The target is an isochorismatase family cysteine hydrolase from Alphaproteobacteria, possibly a single domain of it. Its site spans helices and loops, with a nonpolar middle bordered by charged side chains.

Target sequence: METAAFSKNTLHLVIDMQRLFAEETVWYTPSMADILPNVLKLCKARPQETLYARFIVPQNAGAATGRWKTYYERWSSVTRDAIDPAMLDLMVPLVGLADESNTIDKATYSIFGSPGFDERLKASGVDTLIFSGVETDVCVYASVLDAVDAGYRVILAIDALTSSDQAAHDAVMTHLAPRLSEQVETLSTQAILNLWRDEAV

Starting binder, a 74-residue helical minibinder: MRELTPAEKPYERHKEDIAGLSEEEKEAIRQIFKNGDKEGMREVTRKAEERFGPDEAIYFIMALHQYFVHLDKR

Every structure and binding verdict here comes from computation, not measurement. Substitutions are always in the binder, and each mutant is built on, and compared with, the best design so far.

## Mutant 1

Q: In binder helix 3, Lys38 rests on target Val95 and hydrogen-bonds to the target's Ala98 backbone, while Glu49 forms a salt bridge with target Lys44. Is p.Lys38Glu with p.Glu49Tyr a help, a hindrance, or neither?

A: A large predicted hindrance, so it is dropped. No reliable binding arrangement emerges. Glutamate cannot donate lysine's hydrogen bond and tyrosine cannot form the salt bridge; either loss could be responsible.

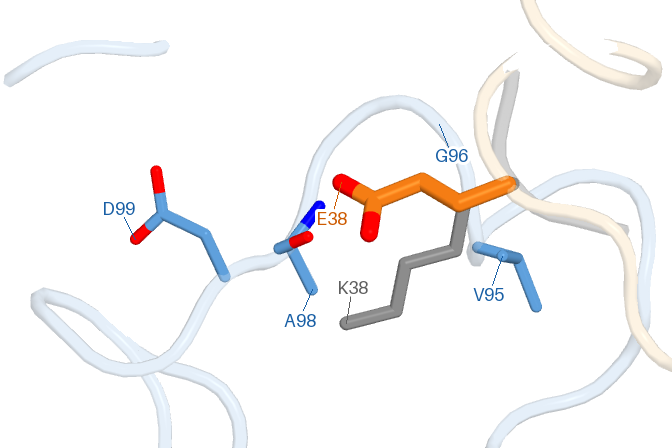
Close-up of p.Lys38Glu with target Val95, Ala98 and Asp99, showing the old side chain gray, the new one orange and target residues blue. Dashes in these pictures mark polar contacts in a single prediction; the text follows the consensus of the predictions, so the two can differ.

## Mutant 2

Q: Gln66, in binder helix 4, has no lasting target contact. Would p.Gln66His make a stronger or weaker binder?

A: Much weaker, by prediction, and it is discarded. His66 makes no lasting contact either, but the binder shifts. Its Pro6 meets target Pro30, while its Lys34, Met62 and His65 lose target Arg19, Pro37 and Pro93, respectively. The ring may disturb the binder's own packing.

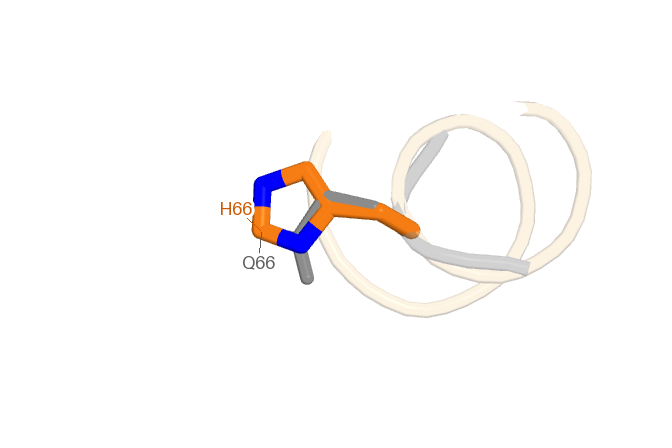
Close-up of p.Gln66His, the old binder laid onto the new pose, with no target residue near enough to draw.

## Mutant 3

Q: Thr45, in binder helix 3, grazes target Lys44. Is p.Thr45Val better, worse, or equivalent?

A: Equivalent in predicted binding, so Thr45 stays. The similarly sized valine has no lasting target contact, suggesting that the original touch contributes little.

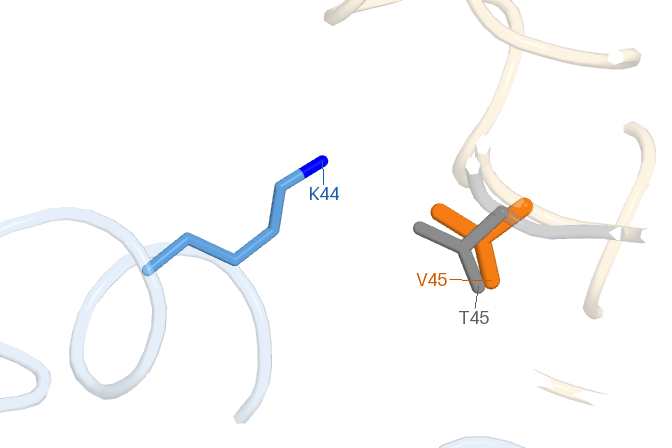
Close-up of p.Thr45Val with target Lys44.

## Mutant 4

Q: Phe33, in binder helix 2, lies against target Val92 and Pro93; binder Lys38 holds target Val95 and Ala98. What happens with p.Phe33Thr and p.Lys38Ala together?

A: Predicted binding weakens sharply, and both are rejected. The binder finds no convincing placement. Both shorter side chains probably sacrifice nonpolar contact, and alanine loses a hydrogen-bond donor, but their effects cannot be separated.

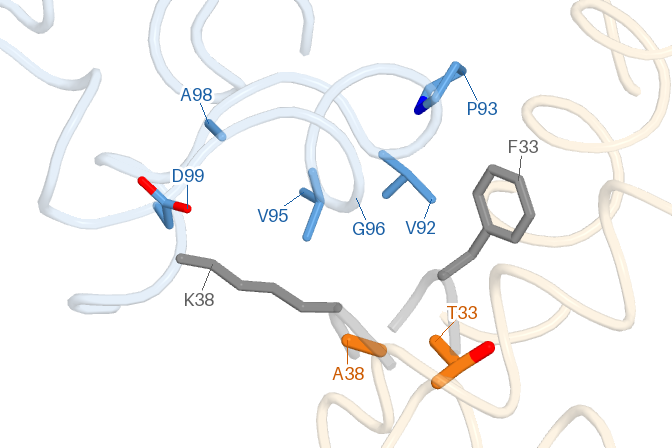
Close-up of p.Phe33Thr and p.Lys38Ala with target Val92, Pro93, Val95 and Ala98.

## Mutant 5

Q: In binder helix 4, Met62 touches target Pro37 and His70 touches target Tyr28. What is your verdict on p.Met62Ala with p.His70Phe?

A: A large predicted help; this becomes the best design so far. Ala62 just brushes target Leu36 and Pro37, and Phe70 keeps the Tyr28 contact. Binder Tyr59 gains target Lys41, and binder His65 gains target Leu36. Alanine may let the helix settle closer, and phenylalanine may suit its aromatic neighbour, but credit belongs to the pair.

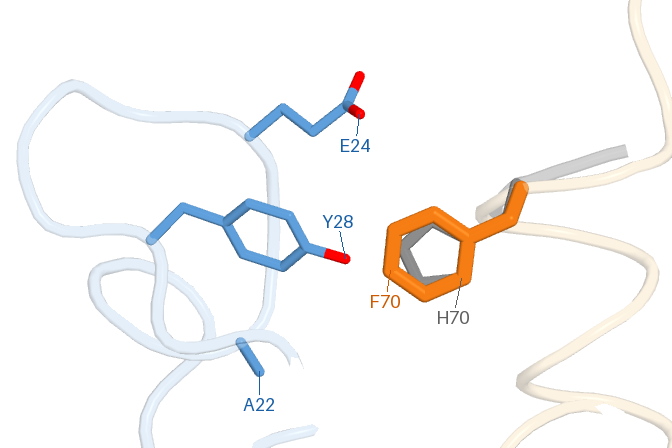
Close-up of p.His70Phe with target Ala22, Glu24 and Tyr28.

## Mutant 6

Q: Pro10, in binder helix 1, makes no consistent target contact. Would p.Pro10Ile bind more strongly or more weakly?

A: More strongly, the prediction says, and it is carried forward. Ile10 reaches target Pro37, against which binder Ala62 now also settles. Covering that nonpolar ring probably helps, as might removing a proline from a helix.

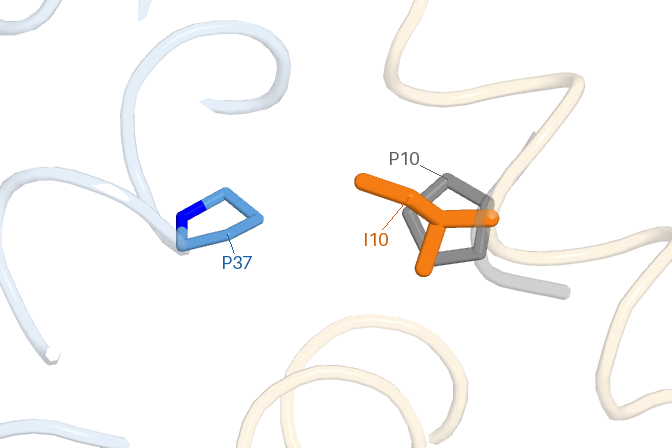
Close-up of p.Pro10Ile with target Pro37.

## Mutant 7

Q: Lys34, in binder helix 2, hydrogen-bonds through its backbone to target Arg19; Leu71, in binder helix 4, has no stable target contact. Evaluate p.Lys34Arg with p.Leu71Ile: better, worse, or equivalent?

A: Equivalent as modelled, so neither is kept. Arg34 retains the backbone bond and Ile71 stays off the target, consistent with two conservative changes.

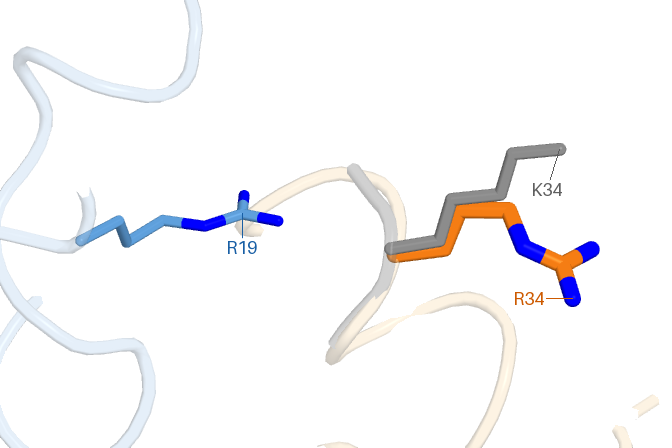
Close-up of p.Lys34Arg with target Arg19.

## Mutant 8

Q: Pro6, in binder helix 1, leans on target Asp34, and binder Lys38 still holds target Val95 and Ala98. Suppose we introduce p.Pro6Gln and p.Lys38Arg. What follows?

A: Little predicted change, and neither is adopted. Gln6 keeps touching Asp34 and adds a backbone hydrogen bond to it, while binder Ala7 loses its packing there. Arg38 preserves the Ala98 bond but trades Val95 for target Asp99. Gains and losses may cancel.

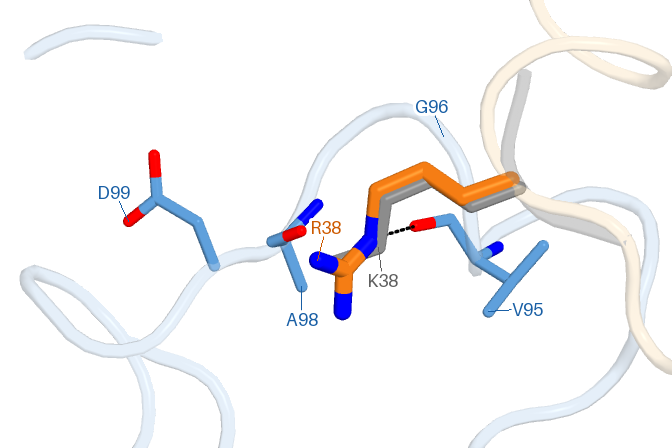
Close-up of p.Lys38Arg with target Val95, Ala98 and Asp99.

## Mutant 9

Q: Binder Lys34 bonds to target Arg19 through its backbone. Does p.Lys34Arg alone help or hinder?

A: Neither, in the prediction, so lysine remains. The bond persists, presumably because arginine offers the same backbone atoms.

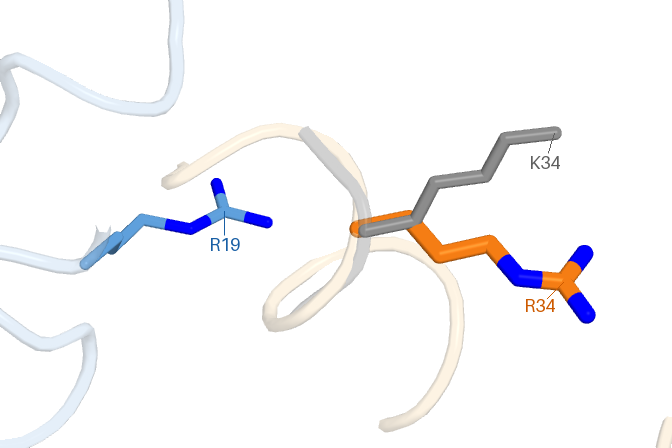
Close-up of p.Lys34Arg with target Arg19.

## Mutant 10

Q: Val69, in binder helix 4, sits against target Glu23. Is p.Val69Ile stronger or weaker?

A: Predicted binding is comparable, and valine stays. Ile69 touches the same residue; an extra carbon apparently adds little beside this charged loop.

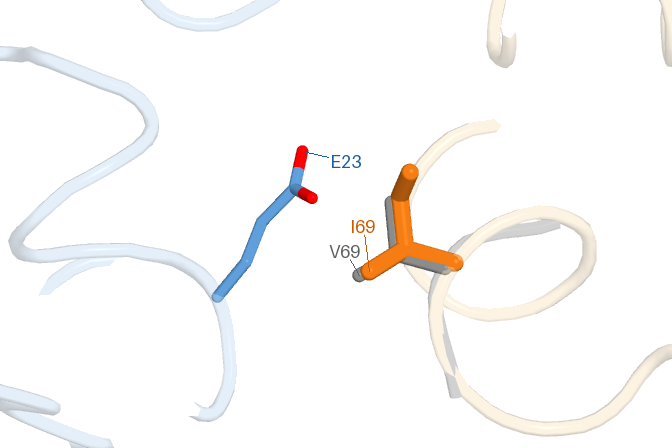
Close-up of p.Val69Ile with target Glu23.

## Mutant 11

Q: Binder Pro6 touches target Asp34, and Met41, in binder helix 3, covers target Val92 and Pro93. How do you rate p.Pro6Lys with p.Met41Trp?

A: Equivalent by computation, so both are set aside. Lys6 keeps the Asp34 contact and adds a backbone hydrogen bond. Trp41 covers Val92, Pro93 and target Val95, and hydrogen-bonds to the backbone at Val92 and Pro93. However, binder Phe33 loses Pro93, so the large ring may partly be taking over its neighbour's job.

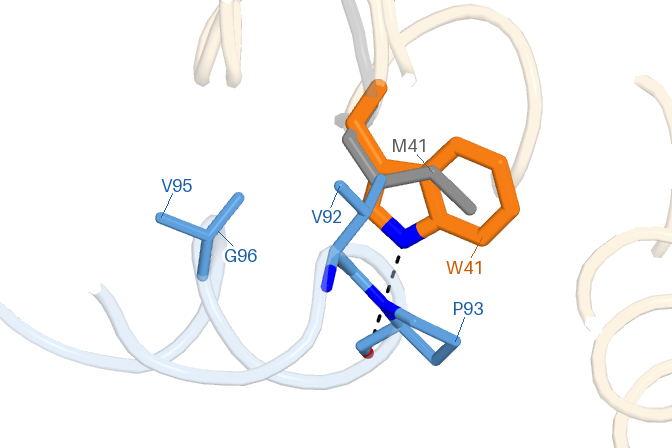
Close-up of p.Met41Trp with target Val92, Pro93 and Val95.

## Mutant 12

Q: Binder Ile10 lies on target Pro37. What would p.Ile10Tyr do to binding?

A: Little, according to the prediction; isoleucine is retained. Tyr10 covers target Pro37 and Ala33 and hydrogen-bonds to the latter's backbone. Binder Ala62 replaces binder His65 against target Leu36. Covering Pro37, which both side chains do, may be what counts.

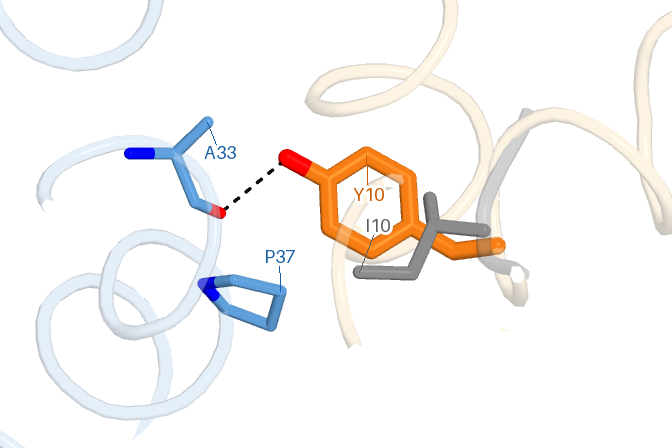
Close-up of p.Ile10Tyr with target Ala33 and Pro37.

## Mutant 13

Q: Binder Phe70 now rests against target Glu24 and Tyr28. Is p.Phe70Asn a help or a hindrance?

A: Neither, as computed, and Phe70 stays. Asn70 exchanges that packing for a hydrogen bond to Tyr28, and binder Ala62 gains target Leu36. A ring seems optional here, which hints, without proving it, that Ala62 drove the gain in mutant 5.

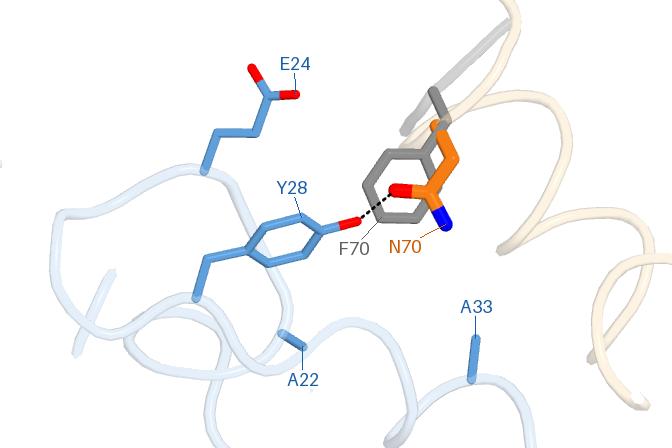
Close-up of p.Phe70Asn with target Glu24 and Tyr28.

## Mutant 14

Q: Gly36, in a binder loop, skims target Arg19, Val92 and Val95. Would p.Gly36Pro strengthen or weaken binding?

A: Modelled binding is much as before, so glycine is kept. Pro36 presses on both valines, and binder Lys38 gains contact with target Gly96 and a salt bridge with target Asp99. But binder Phe33 and Lys34 lose their backbone bonds to Arg19, and Phe33 leaves target Pro93. Reshaping the loop seems to trade one grip for another.

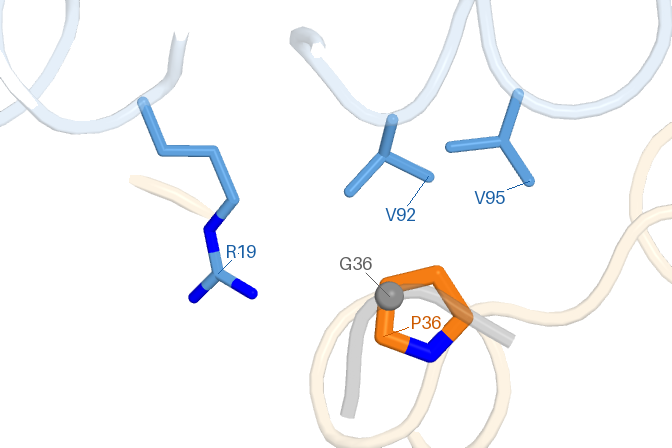
Close-up of p.Gly36Pro with target Arg19, Val92 and Val95.

## Mutant 15

Q: Gln31, in binder helix 2, has no persistent target contact, while binder Gly36 lightly touches target Arg19, Val92 and Val95. Is p.Gln31Ala with p.Gly36Ala better, worse, or equivalent?

A: Predicted to be equivalent, and not taken forward. Ala31 stays off the target, and Ala36 grazes target Asp89, Val92 and Val95. The same Arg19 bonds and Pro93 contact disappear as with proline. The contacts do not explain why this costs so little.

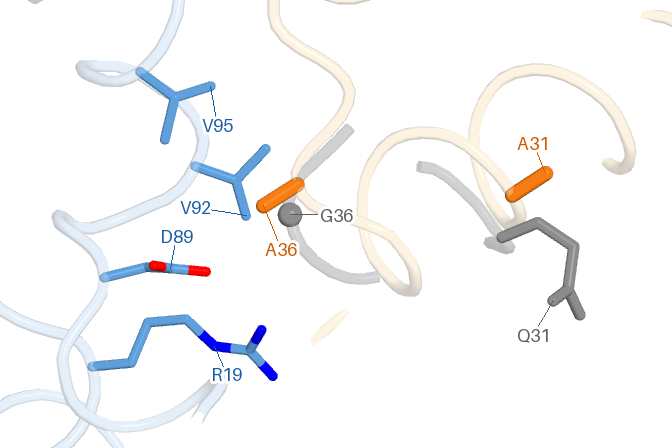
Close-up of p.Gln31Ala and p.Gly36Ala with target Arg19, Asp89, Val92 and Val95.

## What this target wants

The best design overall is mutant 6, carrying p.Pro10Ile, p.Met62Ala and p.His70Phe. Its interface is confidently modelled, and its predicted binding is far better than the starting binder's.

Final sequence: MRELTPAEKIYERHKEDIAGLSEEEKEAIRQIFKNGDKEGMREVTRKAEERFGPDEAIYFIAALHQYFVFLDKR

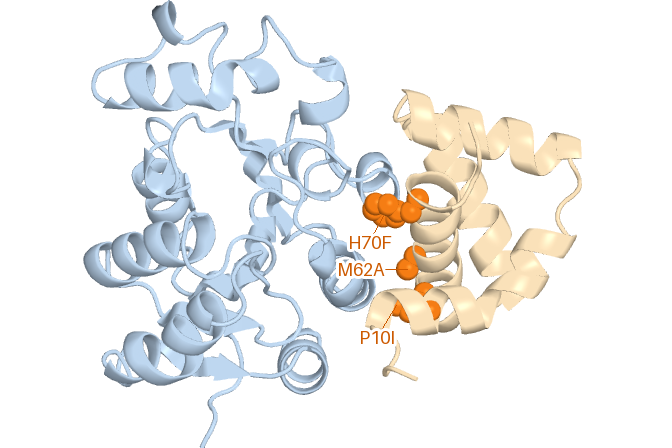
The whole final complex, target pale blue and binder pale orange, with side chains that differ from the start as orange spheres.

The predictions favor nonpolar cover over two target patches. Around target Pro37, the binder supplies Ile58, Tyr59, a sizeable side chain at 10 (isoleucine or tyrosine) and probably a small one at 62. Around target Val92 and Pro93, it supplies Phe33, Met41, Ile61 and His65.

At the rim, they favor keeping a long, positive donor at binder position 38 for the target's Ala98 backbone, and binder Glu49 opposite target Lys44. Binder Arg42 also bonds to the target's Gly96 backbone, though it is never varied. Binder positions 6, 34, 36, 45, 69 and 70 tolerate the alternatives tried, and extra contacts alone need not improve predicted binding.

The changes to avoid are histidine at binder position 66, although it lies off the contact surface, and the pairings of p.Lys38Glu with p.Glu49Tyr and p.Phe33Thr with p.Lys38Ala.